Interviewer: The target is a late competence development ComFB family protein from Bacillota: MPGYQNVMELLVEQMYSSVVSTLDCCACPLCKADIMAYALNQLPPKYVALREGEAYPKLFILQKEYRTRVAAALVHAAAVVRENPRHGPEDYVAPGK

The starting design is a 63-residue minibinder: SEYRRFAFMLIEKAERGEDLRELAEKIKEETDGEMNSLYVIVAKYGNEDAKQKVFDVLDDVLQ

This is the structural model for those sequences.
């Protein structure tokens, strides 16, 4: 079935995965979700309609266009999450790699 | 880390008003084009003028 998605989620997730060790923030699933959500709210949505299983063919162009803004959004989001922890320090997960 | 070292080399060169192209090309080769961590470190530590100069050259070498 065709669907739609905000491909900005793909851009932010890809950037996060490639830079998680650099963000200097807890890497647990809760902190990741907080960082992703905060960053996405600072970025314009990019909804596209896609056929089932279709990759968005212009994803590379958007990655290039938004690379700087996504990086800055993640840096800011990581700082906010680091200053507003939703768990104790005993639950801290060091960013891998 | 190598990304941190590379990022600060770029920032410092930009602050001195020096051309960044040769260094950015070398860094692209050293990292096999995986330069997302540089954008993050530069966004975190660069002053506004240096950030823009470094981002522009990184975007250019990734073309």
């Amino acid at each position: 079935m065709p669907g739609y998605q905000n491909v900005m989620e793909l851009l932010v997730e890809q950037m996060y995965s490639s830079v998680v060790s650099t963000l200097d923030c807890c890497a647990c699933p809760l902190c990741k979700a907080d960082i992703m959500a905060y960053a996405l709210n600072q970025l314009p949505p990019k909804y596209v309609a896609l056929r089932e299983g279709e990759a968005y063919p212009k994803l590379f162009i958007l990655q290039k266009e938004y690379r700087t803004r996504v990086a800055a959004a993640l840096v800011h989001a990581a700082a906010v999450v680091r200053e507003n922890p939703r768990h104790g320090p005993e639950d801290y997960v060091a960013p891998g790699k | 880390s190598e990304y941190r070292r590379f990022a600060f080399m770029l920032i410092e060169k930009a602050e001195r008003g020096e051309d960044l192209r040769e260094l950015a090309e070398k860094i692209k080769e050293e990292t096999d084009g995986e330069m997302n961590s540089l954008y993050v470190i530069v966004a975190k530590y660069g002053n506004e003028d240096a950030k823009q100069k470094v981002f522009d050259v990184l975007d250019d070498v990734l073309q």

Where do they meet?

Designer: Binder helices 3 and 4 lie against a mostly helical site, where the target's nonpolar M15, V19, A71 and V75 sit among its polar S18, T22, R67 and T68. All structures and binding changes here are computed, not measured.

Interviewer: The first round is A43Q, in binder helix 3, where alanine grazes target A72 and V75. Does this replacement tend to improve or spoil binding?

Designer: It tends to improve predicted binding, and is kept. Glutamine packs against both residues, probably because it spans a gap that alanine cannot. Binder Y39 also gains target T68, though some contacts elsewhere are lost.

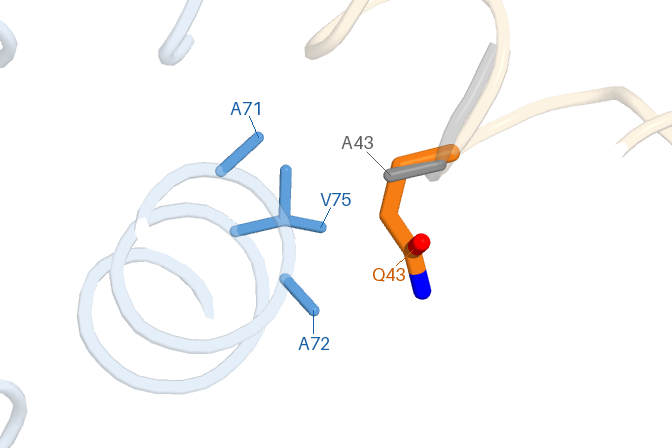
A43Q beside target A71, A72 and V75, with the old side chain gray, the new one orange and target residues blue. Each close-up shows one of several predicted models, with close polar atoms joined by dashes; the text counts only contacts that most of the models share.

Interviewer: In the same helix, S37 lightly touches target S18, V19 and T22. How does S37P affect the favourability of binding?

Designer: Predicted favourability drops sharply. No reliable binding pose emerges. Proline lacks serine's hydroxyl and restricts the backbone, which this version of the binder may tolerate poorly.

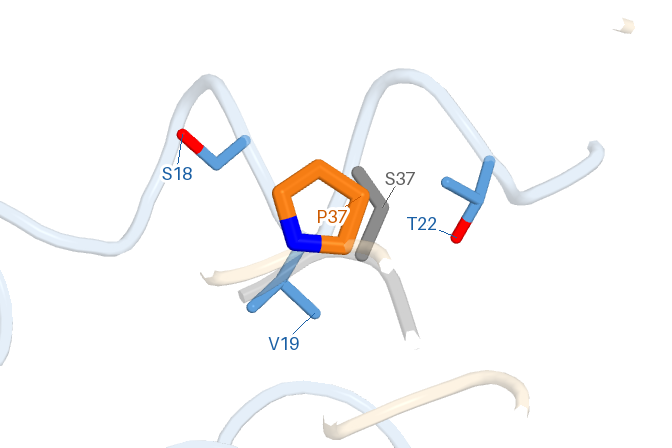
S37P with target S18, V19 and T22.

Interviewer: Next come Y39F, V40M and Q43P. The tyrosine rests on target R67 and T68, the valine on V19, T22 and V75, and the glutamine on A72 and V75. Stronger or weaker than the running best?

Designer: Far weaker, as modelled, with no dependable pose. Proline could disrupt helix 3, but the lost hydroxyl or longer methionine might also matter.

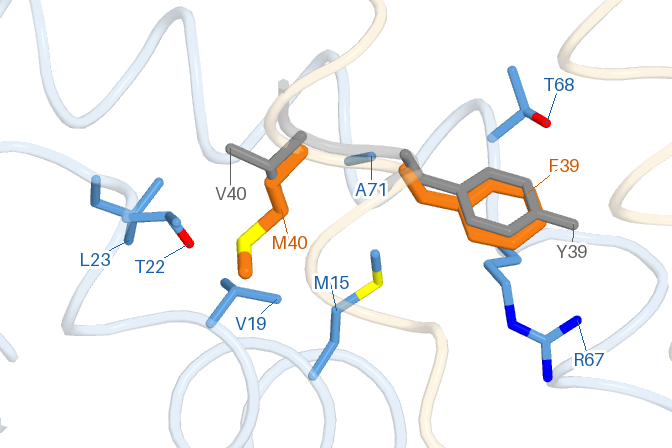
V40M and Y39F, overlaid on the earlier pose, near target V19, T22, R67 and T68.

Interviewer: Binder E29, in helix 2, has no lasting target contact, while F55, in helix 4, meets target T68. Do E29R and F55T improve or spoil binding?

Designer: They are predicted to improve it, and both join the running best. Threonine still meets target T68 and may suit that small polar neighbour better. Binder R4 gains a hydrogen bond to target T22's backbone, binder S37 bonds to target S18, and binder V40 trades target T22 and V75 for M15. Neither replacement can take sole credit.

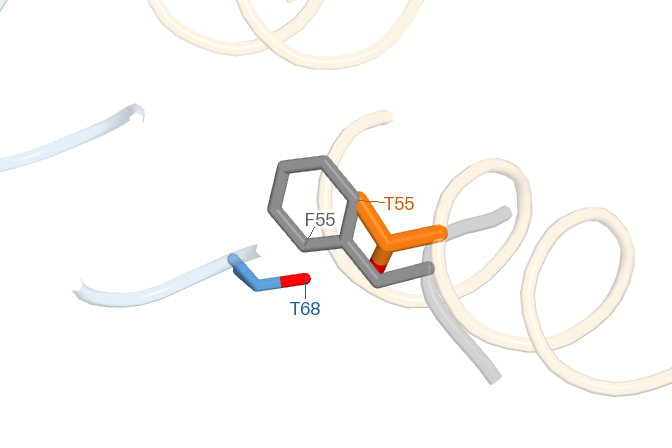
F55T with target T68.

Interviewer: Binder N36 touches target M15 and hydrogen-bonds to R67. Binder Y39 and L62 also lean on that arginine. What do N36L, Y39I and L62F do to favourability?

Designer: It falls steeply in the prediction, and the binder's placement becomes uncertain. Leucine's side chain cannot make asparagine's hydrogen bond, one possible cause among several changes around target R67.

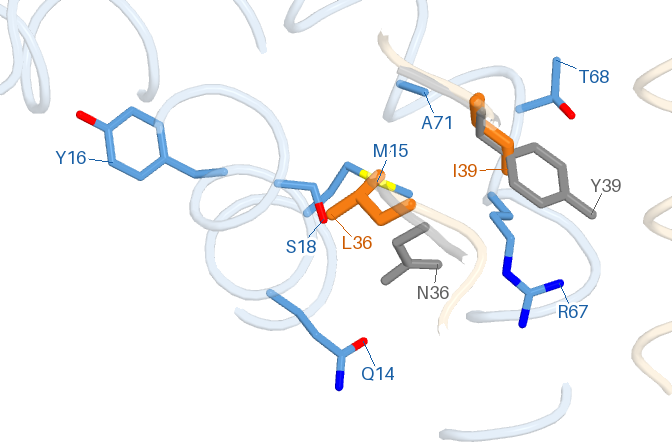
N36L and Y39I, overlaid on the earlier pose, near target M15, R67 and T68.

Interviewer: Suppose N36L and Y39I come with S37G, removing the serine that bonds to target S18. Stronger or weaker?

Designer: Much weaker is the expectation, again without a trustworthy pose. The shared replacements are suspects, although glycine could itself loosen the helix.

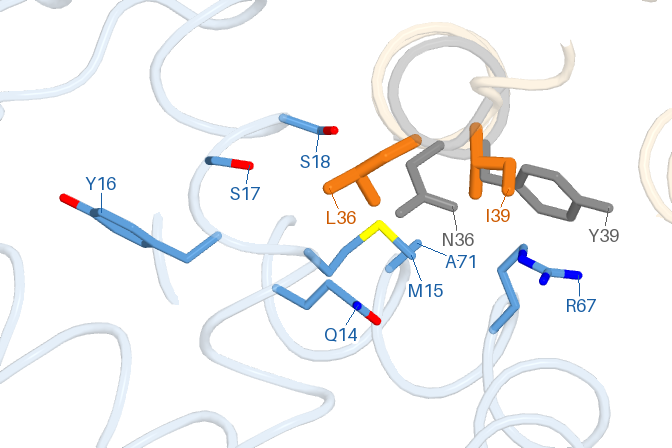
Y39I and N36L, overlaid on the earlier pose, near target M15, S18 and R67.

Interviewer: Binder R4, in helix 1, bonds to target T22's backbone, and binder Y45 brushes target L23. Do R4N and Y45W help or spoil binding?

Designer: They badly spoil predicted binding, leaving no clear pose. Asparagine may be too short to reach that backbone, or tryptophan too bulky beside the target's loop.

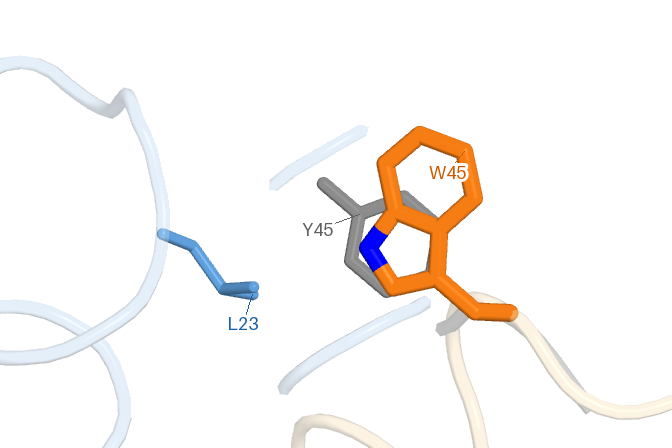
Y45W, overlaid on the earlier pose, beside target L23.

Interviewer: In binder helix 4, K51 has no consistent target partner and L62 lies against target R67. How does favourability respond to K51A and L62M?

Designer: Computed favourability goes far down. Methionine keeps the arginine contact, but binder R4 loses its backbone bond, and binder S37 and V40 turn from target S18 and M15 toward T22. The local contacts don't explain this shift.

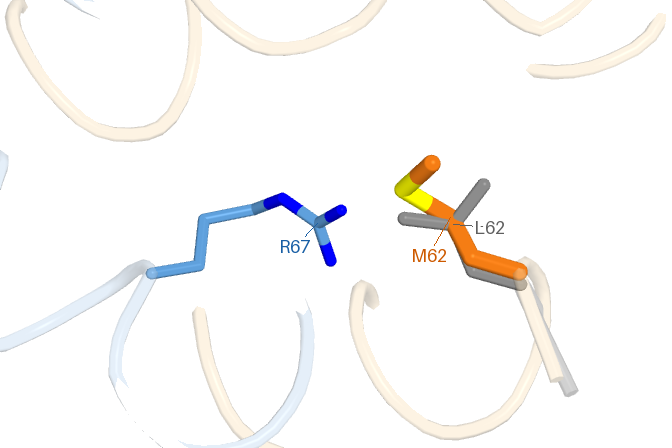
L62M with target R67.

Interviewer: This round pairs S37P with D49E. The serine bonds to target S18, while the aspartate, in helix 4, makes no regular contact. A stronger binder or a weaker one?

Designer: A far weaker one, by prediction. Proline touches target V19, binder V40 leaves target M15 and S18 for T22 and A71, and binder R4 loses its bond. That altered seating may be the cost, whichever replacement causes it.

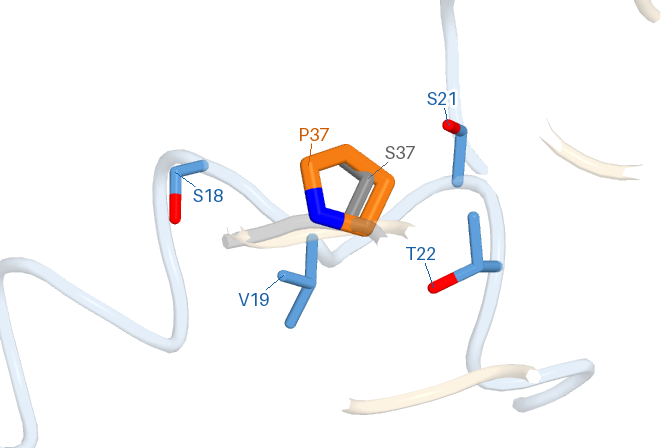
S37P with target S18, V19, S21 and T22.

Interviewer: What about S37N, V40L and K44V? The serine bonds to target S18, the valine nestles among target M15, S18, V19 and L23, and the lysine lies across target L23 and V75. Is binding improved or spoiled?

Designer: Severely spoiled, in the model, with no convincing pose. Leucine may overfill valine's space, or the shorter residue at 44 may lose reach; their effects aren't separable from asparagine's.

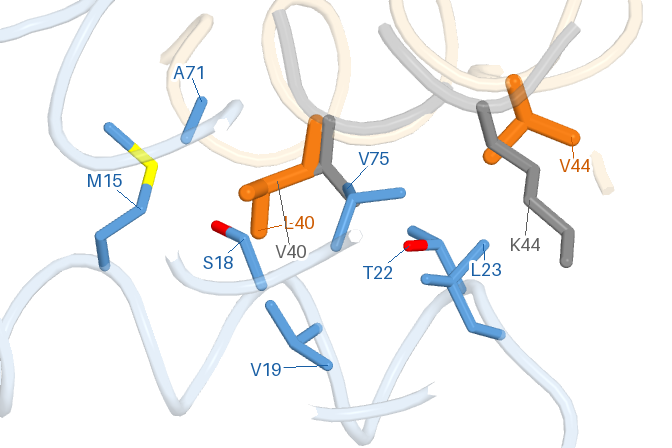
V40L and K44V, overlaid on the earlier pose, near target M15, V19, L23 and V75.

Interviewer: Now A7G, F8M and S37P. Binder A7 and F8, in helix 1, have no persistent target contacts, and the serine bonds to target S18. Does favourability rise or fall?

Designer: It is predicted to rise, and all three are carried forward. Proline packs against target S18, with the other contacts preserved. Proline can fit near a helix's start, and the helix 1 replacements may let it settle here, unlike in earlier rounds. The contacts don't show how.

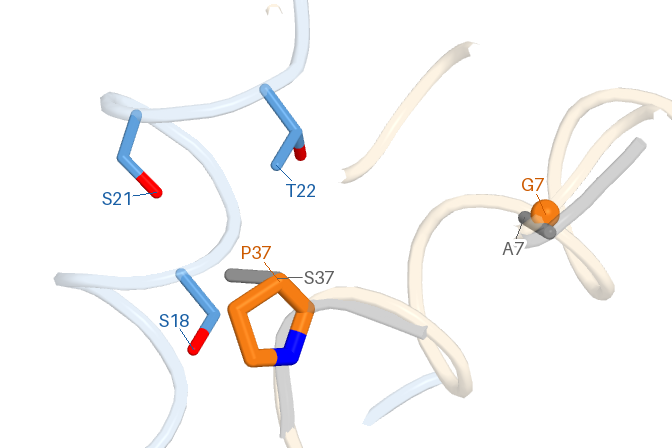
S37P and A7G, with target S18, S21 and T22.

Interviewer: Take R4M, K44W and L62Q. The arginine bonds to target T22's backbone, the lysine covers target L23 and V75, and the leucine now only skims target R67. Stronger or weaker than the running best?

Designer: Much weaker in the prediction, and no pose is well defined. Methionine cannot supply arginine's hydrogen bond, and tryptophan may crowd the site, though neither is tested alone.

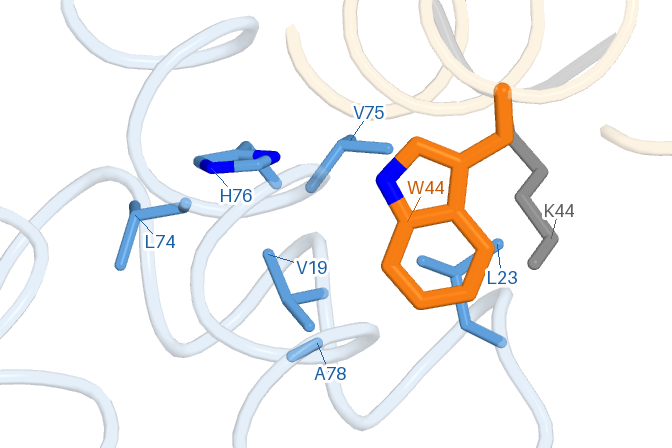
K44W, overlaid on the earlier pose, near target V19, L23 and V75.

Interviewer: Binder P37 sits against target S18. Does P37T alone tend to improve or spoil binding?

Designer: It tends to spoil modelled binding. Threonine meets target T22 instead, binder V40 slides from target M15 and S18 toward T22 and A71, and binder R4's bond disappears. In this background, proline seems better at holding the favoured seating.

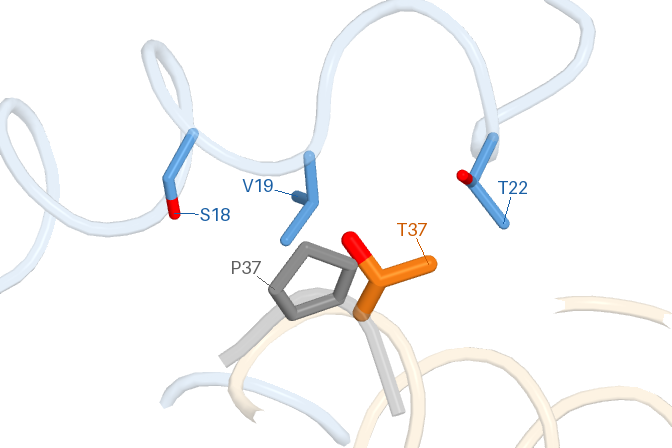
P37T with target S18, V19 and T22.

Interviewer: Consider N36D, Q43A and K44M. The asparagine contacts target M15 and R67, the glutamine target A71, A72 and V75, and the lysine target L23 and V75. How is favourability affected?

Designer: It is expected to drop greatly, and the binder finds no reliable placement. Aspartate might seem suited to an arginine, but any benefit is hidden in this combination. Restoring alanine probably sacrifices the packing gained in the first round.

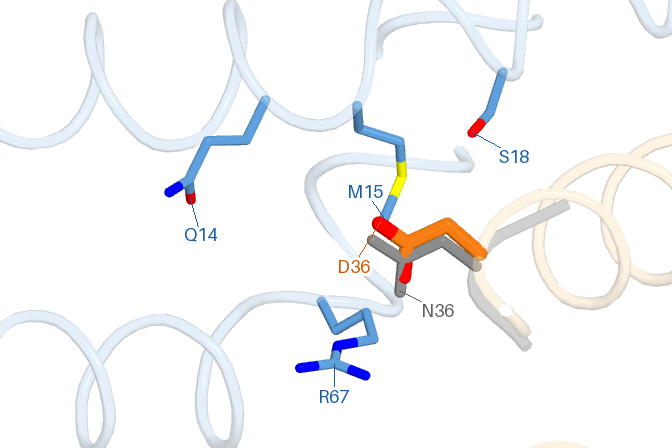
N36D with target Q14, M15, S18 and R67.

Interviewer: P37S and K44L replace the proline on target S18 and the lysine on target L23 and V75. Is that variant stronger or weaker?

Designer: Far weaker, as computed. Serine bonds to target T22, and leucine retains only target V75. Binder N36 loses its bond to target R67, and binder V40 leaves target M15 and S18. Either replacement could be unseating the helix.

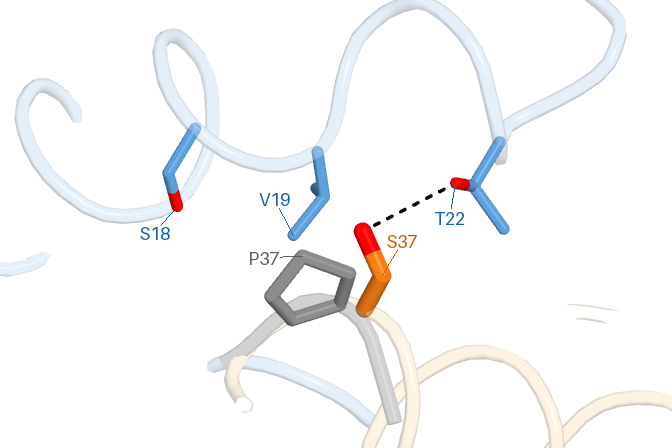
P37S with target S18, V19 and T22.

Interviewer: And K44Q alone, replacing that same lysine across target L23 and V75: does it improve or spoil binding?

Designer: It greatly spoils predicted binding. Glutamine keeps target L23 but loses V75, and binder Q43 loses target A71. Lysine's long hydrocarbon stem may bridge this nonpolar patch better, and its charge could matter too.

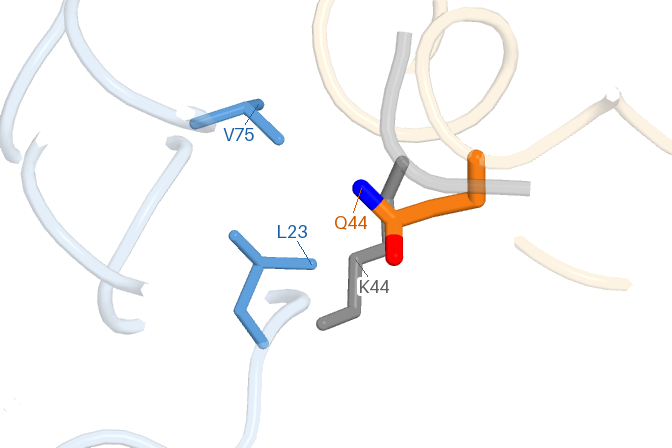
K44Q with target L23 and V75.

Interviewer: Which design is best overall?

Designer: The one from round eleven, carrying A7G, F8M, E29R, S37P, A43Q and F55T. It is predicted to bind far better than the start, with a confidently modelled interface: SEYRRFGMMLIEKAERGEDLRELAEKIKRETDGEMNPLYVIVQKYGNEDAKQKVTDVLDDVLQ

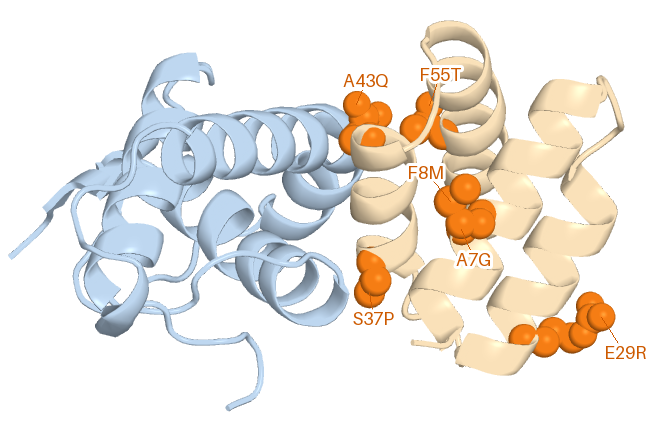
The final complex, with the target pale blue, the binder pale orange and side chains that differ from the start as orange spheres.

Interviewer: What does this target want from a binder?

Designer: The predictions favour an interface carried by helix 3. The clearest preferences are for reach: glutamine at 43 against target A71, A72 and V75, and lysine at 44 across target L23 and V75. Proline at 37 suits target S18, but is favoured only alongside A7G and F8M.

Combined replacements give less direct support for a compact valine at 40 among target M15, S18, V19 and L23, and for a hydrogen-bonding asparagine at 36 and aromatic tyrosine at 39 beside target R67. Around them, the binder's long R4 reaches target T22's backbone, its nonpolar I41 rests on that same threonine, and its small T55 meets target T68.

The predictions discourage shortening 43 or 44, and combinations that enlarge 40 or remove the hydrogen-bond donors at 4 and 36. They also disfavour variants in which binder V40 slips from target M15 toward T22, even when the replacements look conservative.